The target is a DUF1508 domain-containing protein from Eubacterium, and the sequence studied may be only one domain of it. The binder is an antibody Fv, a heavy and a light variable domain, numbered here sequentially along each chain.

Target sequence: MGYYFVIQKENRKFFFKLIPGNNGSQEIGASIGYDNYCDCKKALEYFKEYVASRKINQNNLCNTKIENIDGKYIFKYFDQEENLLFQRRKLYGKKIYCKDAIDRIYENINAEIRT

Starting binder: VH: DVQLQESGPSLVKPSQTLSLTCSVTGDTSKVPGVSWIRKFPGNRLEYMGYVSREGKTEYNPSLKSRISITRDTSKNQYYLDLNSVTTEDTATYYCANSDYDYWGQGTLVTVSA VL: DIVLTQSPATLSVTPGNSVSLSCRASQSVVNMLHWYQQKSHESPRLLIKAASTRMSGIPSRFSGSGSGTDFTLSINSVETEDFGMYFCQQIFSSHDTFGGGTKLEIK

This is the structural model for those sequences.
């Protein structure tokens, strides 16, 4: 089972997430929270198209920031207007894991949207 | 662990205001807001409304004219006020967290003259 | 309002047998549907979130399936502690709604 996108509701807000597949797999990252399903769905479609266009331009890291939080790391993915589109919410122990996760986003941006 | 518990009167007269309290204890970080749900005789469940810790509210449109849900963050308490009650408001009232994985035990409120 | 119709209203079963409970939505709720169990004098217990995700501590004999408008809660090899009321809930709209419930009782 491969990577897929999904929209989930948490604390009365909707998030799109990238999931590596298989039972028990944890999210690669999640969007910001949206007030309704339709806005989240539009944001997911925009994210997929935006990231796919950047893949063509060959710079996987140009729209990302990797943040150090007390020796651990997360990434954030922004559009050209510095709007936050997608982020890692769980800390990684090494910066290279953020870089690997960003690569997986680009590699799997065409993954199907489930339910 | 987190615990929610409803409290308030068990009997309210028609035309009065029903006032209930939901007290949250334990790991309050698991309760970023509270929803109120009631169960009528006959096992019908109804979502009444929601309030976040920051004070943002959402109300069932059918109740919007007479419901108020508020909170006191210093006490970790959430309040339900339902105005102008009738016997049709007789139900068991529950509070639950926003993801519905924690519920209070429920409190039966009877509206009777 | 999104109306959730549960069927059957009552389901009589001998322990050890398997059952399926239906919840149908008046419009698509995607996968935004929860399943609850409620026993007499208890609060609702969330069994399955988002159509198919079993909550921690819920026995594996419970499973959920479906998307869109048609949803099923399955209980394989019903045990005596499973008898009670079962409700579905949609969380797709800003105004949550519940189904009318299915009573699972001993045959």
């Amino acid at each position: 089972m491969g990577y897929y996108f999904v929209i989930q509701k948490e604390n009365r807000k909707f998030f799109f997430k990238l999931i590596p597949g298989n039972n028990g797999s944890q999210e690669i990252g999640a969007s910001i929270g949206y007030d309704n399903y339709c806005d989240c769905k539009k944001a997911l479609e925009y994210f997929k198209e935006y990231v796919a266009s950047r893949k063509i331009n060959q710079n996987n890291l140009c729209n990302t920031k990797i943040e150090n939080i007390d020796g651990k790391y997360i990434f954030k993915y922004f559009d050209q207007e510095e709007n936050l589109l997608f982020q890692r919410r769980k800390l990684y122990g090494k910066k290279i894991y953020c870089k690997d996760a960003i690569d997986r986003i680009y590699e799997n941006i065409n993954a199907e949207i489930r339910t | 662990d987190v615990q929610l518990q409803e409290s308030g009167p068990s009997l309210v007269k028609p035309s009065q205001t029903l006032s209930l309290t939901c007290s949250v204890t334990g790991d309050t970080s698991k309760v970023p807001g509270v929803s109120w749900i009631r169960k009528f005789p006959g096992n019908r469940l109804e979502y009444m409304g929601y309030v976040s810790r920051e004070g943002k509210t959402e109300y069932n449109p059918s109740l919007k004219s007479r419901i108020s849900i508020t909170r006191d963050t210093s006490k970790n308490q959430y309040y339900l006020d339902l105005n102008s009650v009738t016997t049709e408001d007789t139900a068991t009232y529950y509070c639950a967290n926003s993801d519905y994985d924690y519920w209070g035990q429920g409190t039966l409120v009877t509206v009777s003259a | 309002d999104i109306v959730l119709t549960q069927s059957p209203a009552t389901l009589s079963v001998t322990p050890g047998n398997s059952v399926s409970l239906s919840c149908r939505a008046s419009q698509s709720v995607v996968n935004m549907l929860h399943w609850y169990q409620q026993k007499s004098h208890e609060s609702p217990r969330l069994l399955i979130k988002a159509a198919s995700t079993r909550m921690s501590g819920i026995p594996s004999r419970f499973s959920g399936s479906g998307s869109g408008t048609d949803f099923t809660l399955s209980i394989n090899s019903v045990e005596t502690e499973d008898f009670g009321m079962y409700f579905c809930q949609q969380i797709f709209s800003s105004h949550d709604t519940f189904g009318g419930g299915t009573k699972l009782e001993i045959k």

The site brings together strand residues Ile7, Gln8, Lys9, Glu10 and Phe14, loop residues Asn11, Arg12 and Thr115, and helix residues Tyr37 and Cys38. Residues named without a chain belong to the target; those of the binder are marked heavy or light. The site has two characters: a basic, polar stretch around Asn11 and Arg12, and a greasier patch formed by Ile7, Phe14 and Tyr37.

The starting heavy chain covers the first. Its Glu58 forms a salt bridge with Arg12, Tyr50 lies against Arg12, Tyr47 hydrogen-bonds to it, and Ser98 and Asp99 hydrogen-bond to Asn11. The light chain covers the second, with Val30, Met32 and Phe92 all touching Tyr37, while its Asp96 also pairs with Arg12.

Every structure here is a model, and every effect on binding is a computed score, not a laboratory result. Each step applies one or more swaps to the incumbent, the best design so far.

### Step 1: heavy 32 and light 92

Two swaps are made: heavy proline 32 to tyrosine, in CDR-H1, and light phenylalanine 92 to tyrosine, in CDR-L3. The proline rests on Asn11 and the phenylalanine on Tyr37.

The pair is expected to help, and both swaps carry forward. Each new tyrosine keeps its predecessor's contact. A plausible reason is that tyrosine offers an aromatic face and a polar hydroxyl together, which suits a site of mixed character, though the two effects cannot be separated.

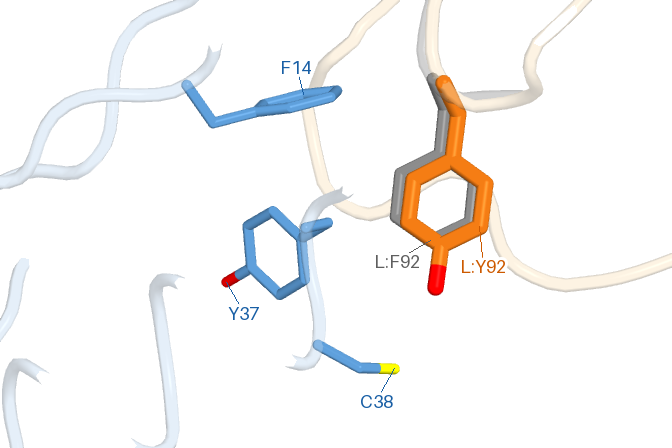
Light phenylalanine 92 to tyrosine, with the target's Phe14, Tyr37 and Cys38; the old side chain is gray, the new one orange and the target blue. These views use one predicted model apiece and draw its polar contacts as dashes; the text counts only contacts that most of the models share.

### Step 2: heavy 50, light 92 and light 96

Heavy tyrosine 50 changes to glycine in CDR-H2, light tyrosine 92 returns to phenylalanine, and light aspartate 96 changes to asparagine, both in CDR-L3. In the incumbent, heavy Tyr50 lies against Arg12, light Tyr92 touches Tyr37, and light Asp96 forms a salt bridge with Arg12.

Together they are expected to hurt badly, and the incumbent stands. The model finds no reliable placement for this variant, so its contacts cannot be read. Asparagine has no charge to pair with Arg12, which probably contributes.

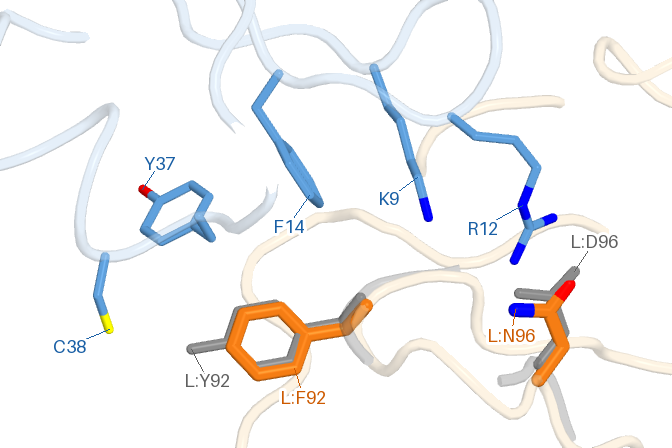
Light tyrosine 92 to phenylalanine and light aspartate 96 to asparagine, laid onto the earlier design's pose, with the target's Lys9, Arg12, Phe14, Tyr37 and Cys38.

### Step 3: heavy 32 and light 93

Heavy tyrosine 32 changes to phenylalanine, and light serine 93, in CDR-L3, to arginine. The tyrosine sits on Asn11; the serine makes only slight contact with Lys9.

This combination is expected to hurt, so neither swap is kept. Heavy Phe32 still rests on Asn11, but light Arg93 finds no lasting partner. Elsewhere, heavy Ser35 gains a hydrogen bond to Arg12 while heavy Tyr47 no longer lies against that residue. One likely factor is the arginine's positive charge, brought in close to Lys9.

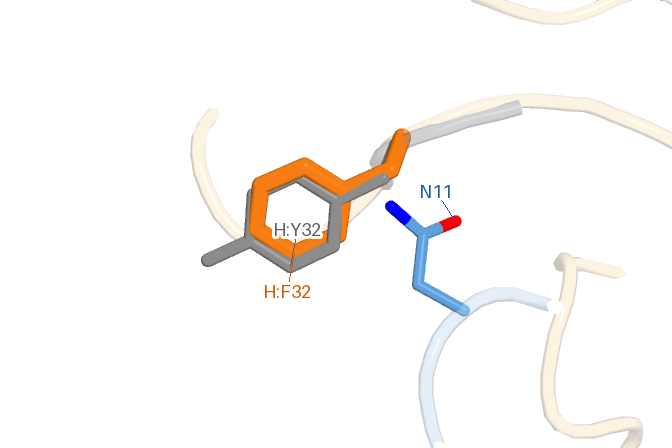
Heavy tyrosine 32 to phenylalanine, with the target's Asn11.

### Step 4: heavy 56 and light 31

Heavy lysine 56, in CDR-H2, changes to serine, and light asparagine 31, in CDR-L1, to tyrosine. The lysine has mixed surroundings, pairing with Asp35 but lying near the like-charged Lys13. The asparagine touches Thr115.

The two swaps are expected to hurt severely, and the incumbent is unchanged. No dependable arrangement emerges from the model. Tyrosine is much bulkier than asparagine and may crowd the edge near Thr115, but the loss of the lysine's salt bridge could matter too.

### Step 5: heavy 30, heavy 56 and light 32

Heavy lysine 30, in CDR-H1, changes to serine, heavy lysine 56 to threonine, and light methionine 32, in CDR-L1, to phenylalanine. Heavy Lys30 has no steady contact, and heavy Lys56 has the mixed surroundings just described. Light Met32 touches Ile7, Phe14 and Tyr37.

The set is expected to help, and all three swaps join the incumbent. Light Phe32 keeps the methionine's contacts and adds Gln8 and Lys9. Neither new heavy residue holds a steady contact, and light Val30 no longer reaches Thr115, though it stays on Tyr37. The broad aromatic ring is a reasonable source of the gain, but the lysine removals may share in it.

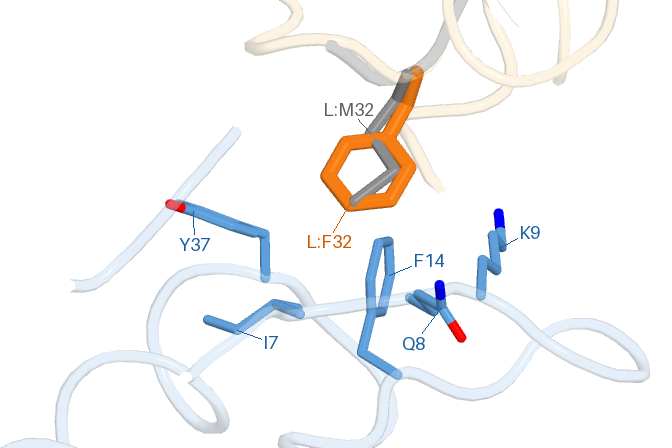
Light methionine 32 to phenylalanine, with the target's Ile7, Gln8, Lys9, Phe14 and Tyr37.

### Step 6: heavy 98 and light 94

Heavy serine 98, in CDR-H3, changes to glycine, and light serine 94, in CDR-L3, to leucine. The heavy serine hydrogen-bonds to Asn11; the light one bonds to Arg12 through its backbone.

The predicted effect is neutral, and the incumbent is retained. Heavy Gly98 gives up the bond to Asn11 and only grazes Arg12, while light Leu94 keeps its bond to Arg12. That persistence makes sense, since a backbone bond need not depend on the side chain.

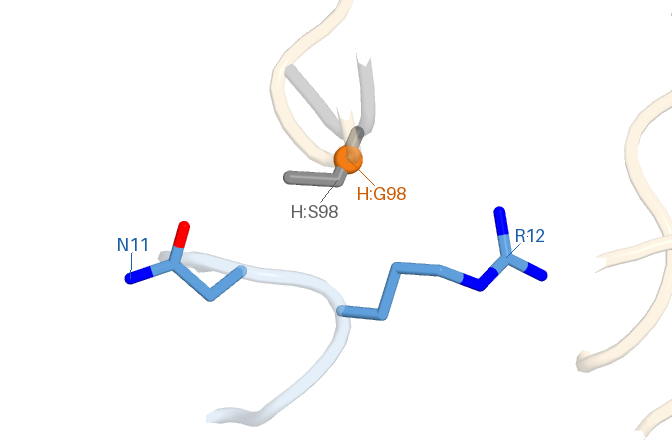
Heavy serine 98 to glycine, with the target's Asn11 and Arg12.

### Step 7: heavy 99, light 92 and light 96

Heavy aspartate 99, in CDR-H3, changes to histidine, light tyrosine 92 to methionine, and light aspartate 96 to valine. The heavy aspartate's side chain hydrogen-bonds to the backbone of Asn11, light Tyr92 rests on Tyr37, and light Asp96 pairs with Arg12.

A large loss is expected, and nothing is carried forward. The modelled pose is too uncertain to interpret. Valine cannot supply the negative charge that Arg12 had opposite it, a probable part of the loss.

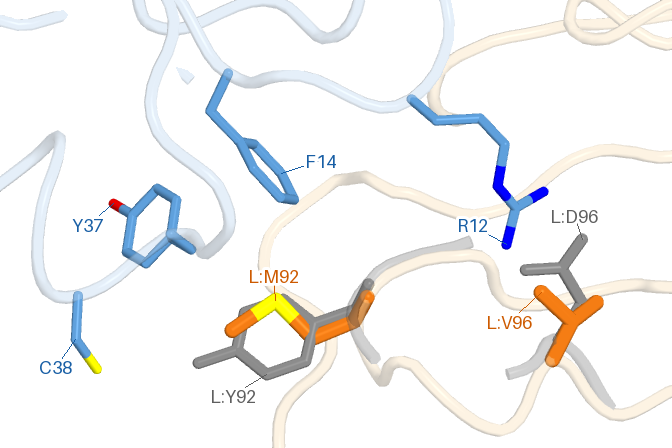
Light tyrosine 92 to methionine and light aspartate 96 to valine, laid onto the earlier design's pose, with the target's Arg12, Phe14, Tyr37 and Cys38.

### Step 8: heavy 32, 58 and 98, and light 32

Heavy tyrosine 32 changes to leucine, heavy glutamate 58 to arginine, heavy serine 98 to arginine, and light phenylalanine 32 to leucine. They start from contacts with Asn11, a salt bridge with Arg12, a hydrogen bond to Asn11, and the five-residue contact of light Phe32, respectively.

The four swaps together are expected to hurt greatly; the incumbent remains. The prediction offers no trustworthy contacts. At heavy 58, an attractive charge pair becomes two positive charges facing each other, which likely weighs against the design.

### Step 9: heavy 98, light 30 and light 96

Heavy serine 98 changes to glutamine, light valine 30, in CDR-L1, to leucine, and light aspartate 96 to tyrosine. The serine bonds to Asn11, the valine touches Tyr37, and the aspartate holds its salt bridge with Arg12.

Binding is expected to be hurt strongly, so the swaps are dropped. Where the new side chains settle remains unclear. Tyrosine is polar but normally uncharged, so it probably makes a poor substitute for aspartate beside Arg12.

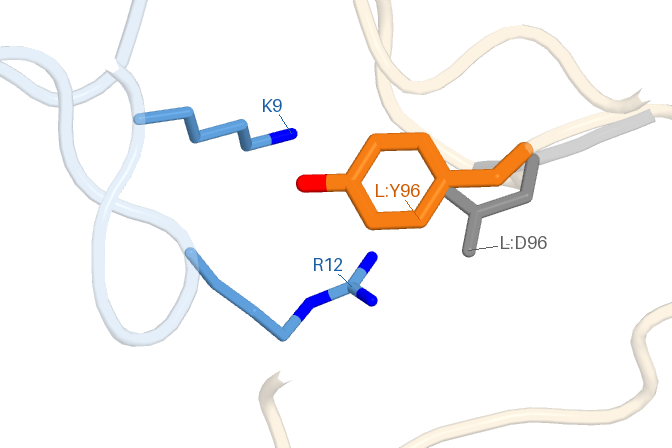
Light aspartate 96 to tyrosine, laid onto the earlier design's pose, with the target's Lys9 and Arg12.

### Step 10: heavy 50 and 99, light 30 and 32

Heavy tyrosine 50 changes to isoleucine, heavy aspartate 99 to tyrosine, light valine 30 to tyrosine, and light phenylalanine 32 to tyrosine. Heavy Tyr50 lies on Arg12 and heavy Asp99 bonds to the backbone of Asn11. Light Val30 touches Tyr37, and light Phe32 spans Ile7, Gln8, Lys9, Phe14 and Tyr37.

This set, too, is expected to hurt by a wide margin, leaving the incumbent in place. Its interface cannot be modelled with confidence. Replacing the small, charged heavy Asp99 with a large, neutral tyrosine may disturb the contact with Asn11, but four swaps leave the cause open.

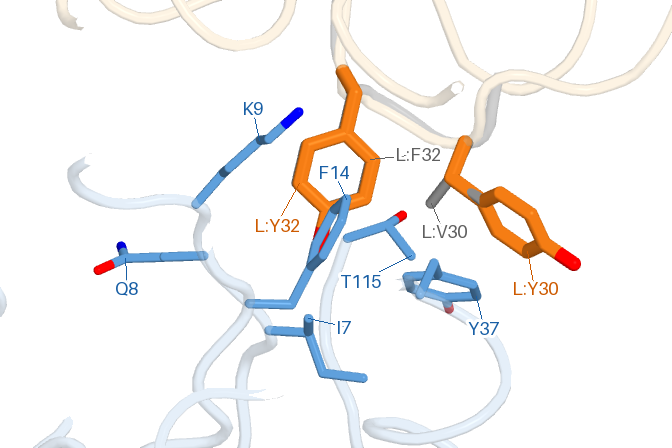
Light phenylalanine 32 to tyrosine and light valine 30 to tyrosine, laid onto the earlier design's pose, with the target's Ile7, Gln8, Lys9, Phe14, Tyr37 and Thr115.

### Step 11: heavy 98, heavy 100 and light 32

Heavy serine 98 changes to valine, heavy tyrosine 100, in CDR-H3, to serine, and light phenylalanine 32 to tryptophan. Heavy Ser98 bonds to Asn11, heavy Tyr100 has a marginal contact with Arg12, and light Phe32 has its broad contact with the greasy patch.

The outcome is expected to be much poorer binding, and the incumbent holds. No firm pose is available. Tryptophan is aromatic like phenylalanine but larger, and may be too big for the space light Phe32 fills.

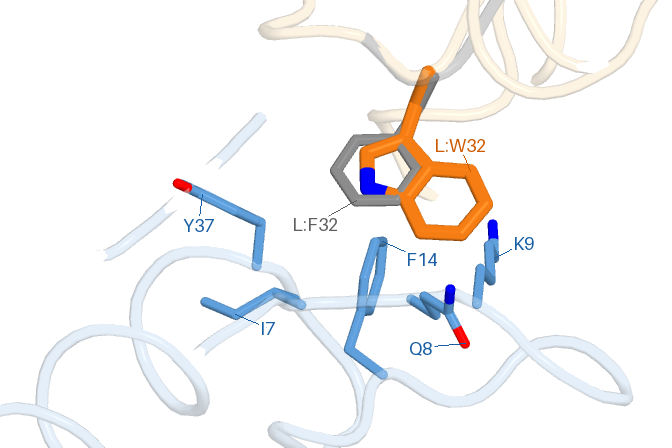
Light phenylalanine 32 to tryptophan, laid onto the earlier design's pose, with the target's Ile7, Gln8, Lys9, Phe14 and Tyr37.

### Step 12: light 30 and light 92

Light valine 30 changes to serine and light tyrosine 92 to phenylalanine. Both old residues touch Tyr37.

The pair is expected to hurt badly and is not adopted. Here the pose is clear: light Phe92 stays on Tyr37, while light Ser30 has little more than a glancing contact with it. Serine is smaller and more polar than valine, so a weakened nonpolar contact is a fair inference, yet such a small change in contacts hardly explains so large a drop.

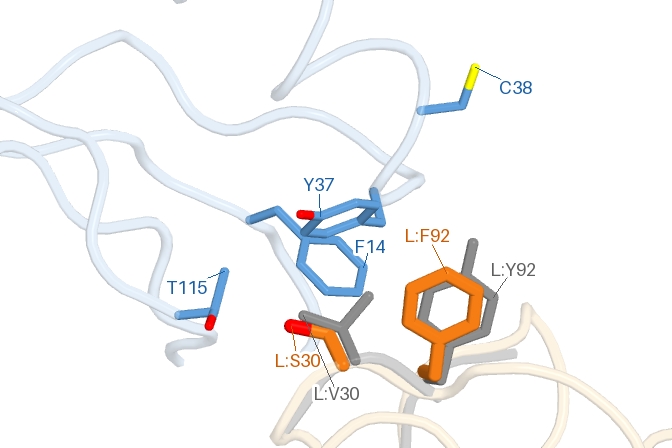
Light tyrosine 92 to phenylalanine and light valine 30 to serine, with the target's Phe14, Tyr37, Cys38 and Thr115.

### Step 13: light 32, 92 and 93

Light phenylalanine 32 changes to tyrosine, light tyrosine 92 to leucine, and light serine 93 to aspartate. The first covers the greasy patch, the second touches Tyr37, and the third sits at the fringe of Lys9.

A severe loss is expected, and the incumbent is kept. Light Tyr32 now hydrogen-bonds to the backbone of Ile7 and rests on Lys9, Phe14 and Tyr37, but no longer on Gln8. Light Leu92 touches both Phe14 and Tyr37, light Asp93 remains marginal, and heavy Tyr47 ceases to lie against Arg12. With so much contact preserved, the size of the loss goes unexplained.

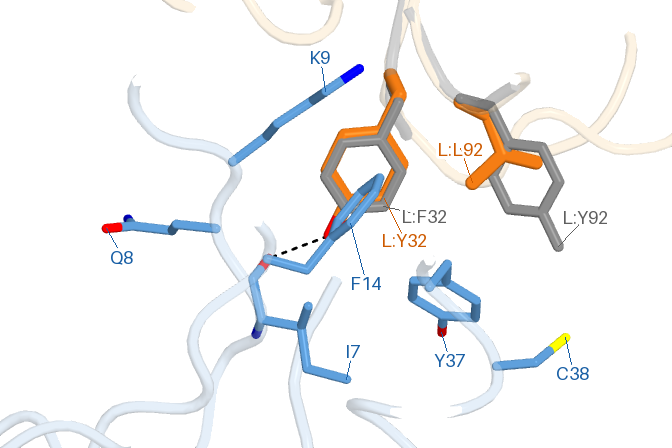
Light phenylalanine 32 to tyrosine and light tyrosine 92 to leucine, with the target's Ile7, Gln8, Lys9, Phe14, Tyr37 and Cys38.

### Step 14: heavy 29, 32 and 101, and light 95

Heavy serine 29, in CDR-H1, changes to glutamate, heavy tyrosine 32 to phenylalanine, heavy aspartate 101, in CDR-H3, to glutamate, and light histidine 95, in CDR-L3, to asparagine. Only heavy Tyr32 has a steady contact, with Asn11.

The group is expected to help, and all four swaps enter the incumbent. Heavy Phe32 stays on Asn11, the other three new residues still touch nothing steadily, and heavy Tyr47 no longer lies against Arg12. The contacts do not account for the gain, nor show which swap brings it.

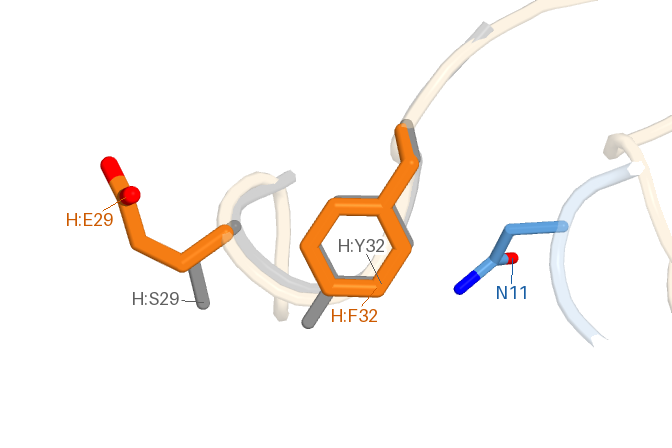
Heavy tyrosine 32 to phenylalanine and heavy serine 29 to glutamate, with the target's Asn11.

### Step 15: light 32, 91, 93 and 96

Four light-chain swaps come together: phenylalanine 32 to methionine, isoleucine 91 to aspartate, serine 93 to leucine, and aspartate 96 to leucine. Light Ile91, in CDR-L3, rests on Lys9 and bonds to it through its backbone. Light Phe32 covers the greasy patch, light Ser93 brushes Lys9, and light Asp96 pairs with Arg12.

They are expected to hurt heavily, and the incumbent is untouched. The variant's pose is unresolved. Leucine at light 96 removes a charge partner from Arg12, a likely contributor among several.

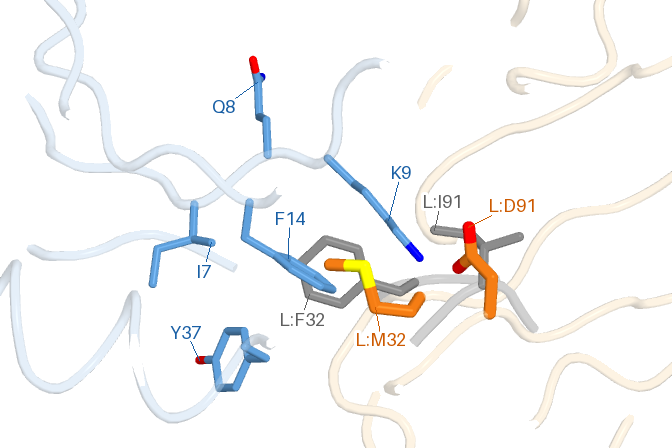
Light phenylalanine 32 to methionine and light isoleucine 91 to aspartate, laid onto the earlier design's pose, with the target's Ile7, Gln8, Lys9, Phe14 and Tyr37.

### Step 16: heavy 58, light 32, 91 and 94

Heavy glutamate 58 changes to lysine, light phenylalanine 32 to glycine, light isoleucine 91 to leucine, and light serine 94 to phenylalanine. The glutamate pairs with Arg12, light Phe32 touches five target residues, light Ile91 holds Lys9, and light Ser94 bonds to Arg12 through its backbone.

Again the expected harm is large, and no swap is retained. Reliable contacts are lacking. Glycine has no side chain to cover the greasy patch, which probably costs the design, alongside the reversed charge at heavy 58.

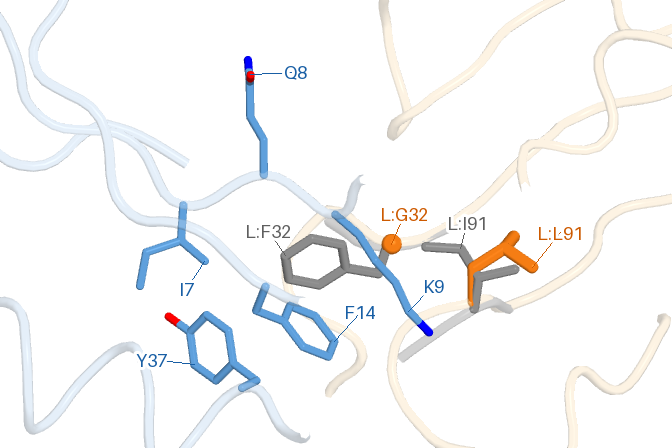
Light phenylalanine 32 to glycine and light isoleucine 91 to leucine, laid onto the earlier design's pose, with the target's Ile7, Gln8, Lys9, Phe14 and Tyr37.

### Step 17: heavy 50, light 31 and light 92

Heavy tyrosine 50 changes to tryptophan, light asparagine 31 to histidine, and light tyrosine 92 to leucine. Heavy Tyr50 lies on Arg12, light Asn31 has a faint contact with Thr115, and light Tyr92 rests on Tyr37.

No real change is expected, and the incumbent stays. Heavy Trp50 remains on Arg12, light His31 touches Thr115 and hydrogen-bonds to the backbone of Ile7, and light Leu92 reaches Phe14 as well as Tyr37. An aromatic side chain at heavy 50 probably preserves what matters there; why the added contacts bring no benefit is not evident.

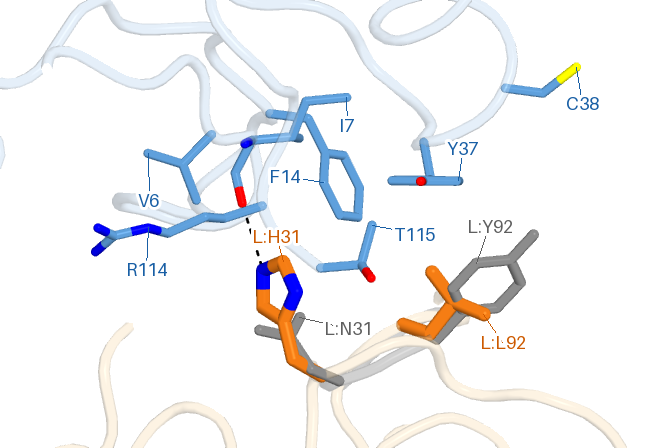
Light tyrosine 92 to leucine and light asparagine 31 to histidine, with the target's Val6, Ile7, Phe14, Tyr37, Cys38, Arg114 and Thr115.

### Step 18: light 31 and light 32

Light asparagine 31 changes to threonine and light phenylalanine 32 to lysine. The asparagine only skims Thr115, while the phenylalanine spans Ile7, Gln8, Lys9, Phe14 and Tyr37.

The swaps are expected to hurt profoundly, and the incumbent is kept. The model gives no settled pose. Lysine puts a positive charge where an aromatic ring met a largely greasy surface, with Lys9 nearby, which is the likelier source of trouble.

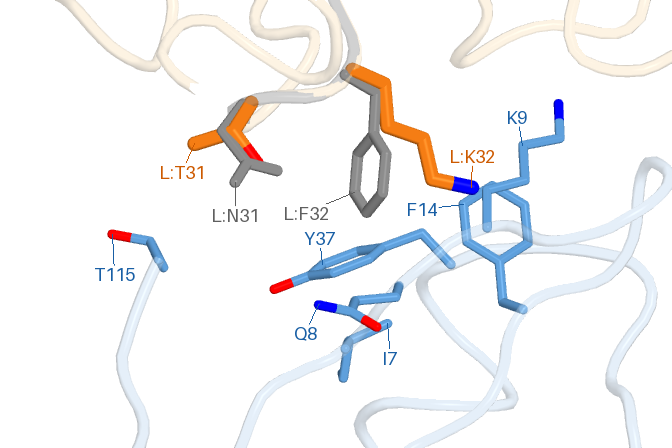
Light phenylalanine 32 to lysine and light asparagine 31 to threonine, laid onto the earlier design's pose, with the target's Ile7, Gln8, Lys9, Phe14, Tyr37 and Thr115.

### The final design and what the target wants

The best design overall is the incumbent set at step 14, expected to bind far better than the start. It carries heavy Glu29, Ser30, Phe32, Thr56 and Glu101, and light Phe32, Tyr92 and Asn95.

Final binder: VH: DVQLQESGPSLVKPSQTLSLTCSVTGDTESVFGVSWIRKFPGNRLEYMGYVSREGTTEYNPSLKSRISITRDTSKNQYYLDLNSVTTEDTATYYCANSDYEYWGQGTLVTVSA VL: DIVLTQSPATLSVTPGNSVSLSCRASQSVVNFLHWYQQKSHESPRLLIKAASTRMSGIPSRFSGSGSGTDFTLSINSVETEDFGMYFCQQIYSSNDTFGGGTKLEIK

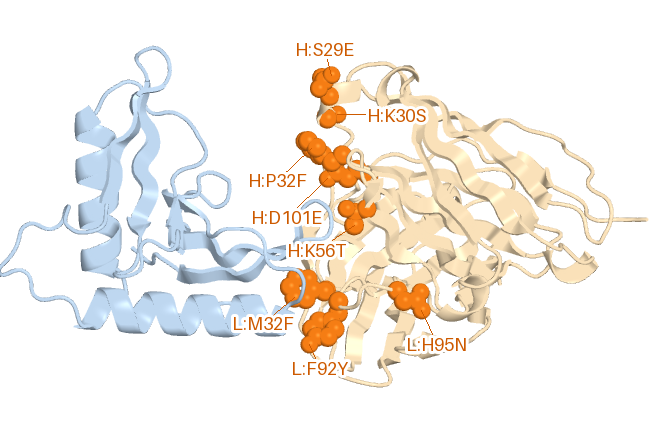
The whole final complex, with the target pale blue, the binder pale orange, and the side chains that differ from the start shown as orange spheres.

The predictions favor a binder that treats the site's two halves differently. Around Arg12 they favor negative charge, from heavy Glu58 and light Asp96. Every design that replaces either is expected to fare far worse, though always with other swaps alongside. Heavy Tyr50 does well as an aromatic residue: tryptophan is tolerated in company, while the sets containing glycine or isoleucine fall far behind. Heavy Asp99, bonded to the backbone of Asn11, is best left alone on present evidence. Heavy Ser98 looks less critical, since glycine there comes through without loss, but larger replacements appear only in poor combinations.

On the greasy patch, light Phe32 is the central residue. Methionine serves in the start, but phenylalanine arrives with a gain, and every later replacement, whether smaller, larger, polar or charged, appears in a much weaker design. Light Val30 is best kept small and nonpolar. Light 92 is more forgiving: tyrosine is preferred, yet leucine is neutral in one set and part of a heavy loss in another.

At heavy 32, an aromatic residue against Asn11 is favored, with phenylalanine and tyrosine both workable. Above all, the predictions advise against adding positive charge near Lys9 and Arg12, and against giving up the acids that face Arg12. The gains from residues without steady contacts, such as those of step 14, remain real in the scores but unexplained.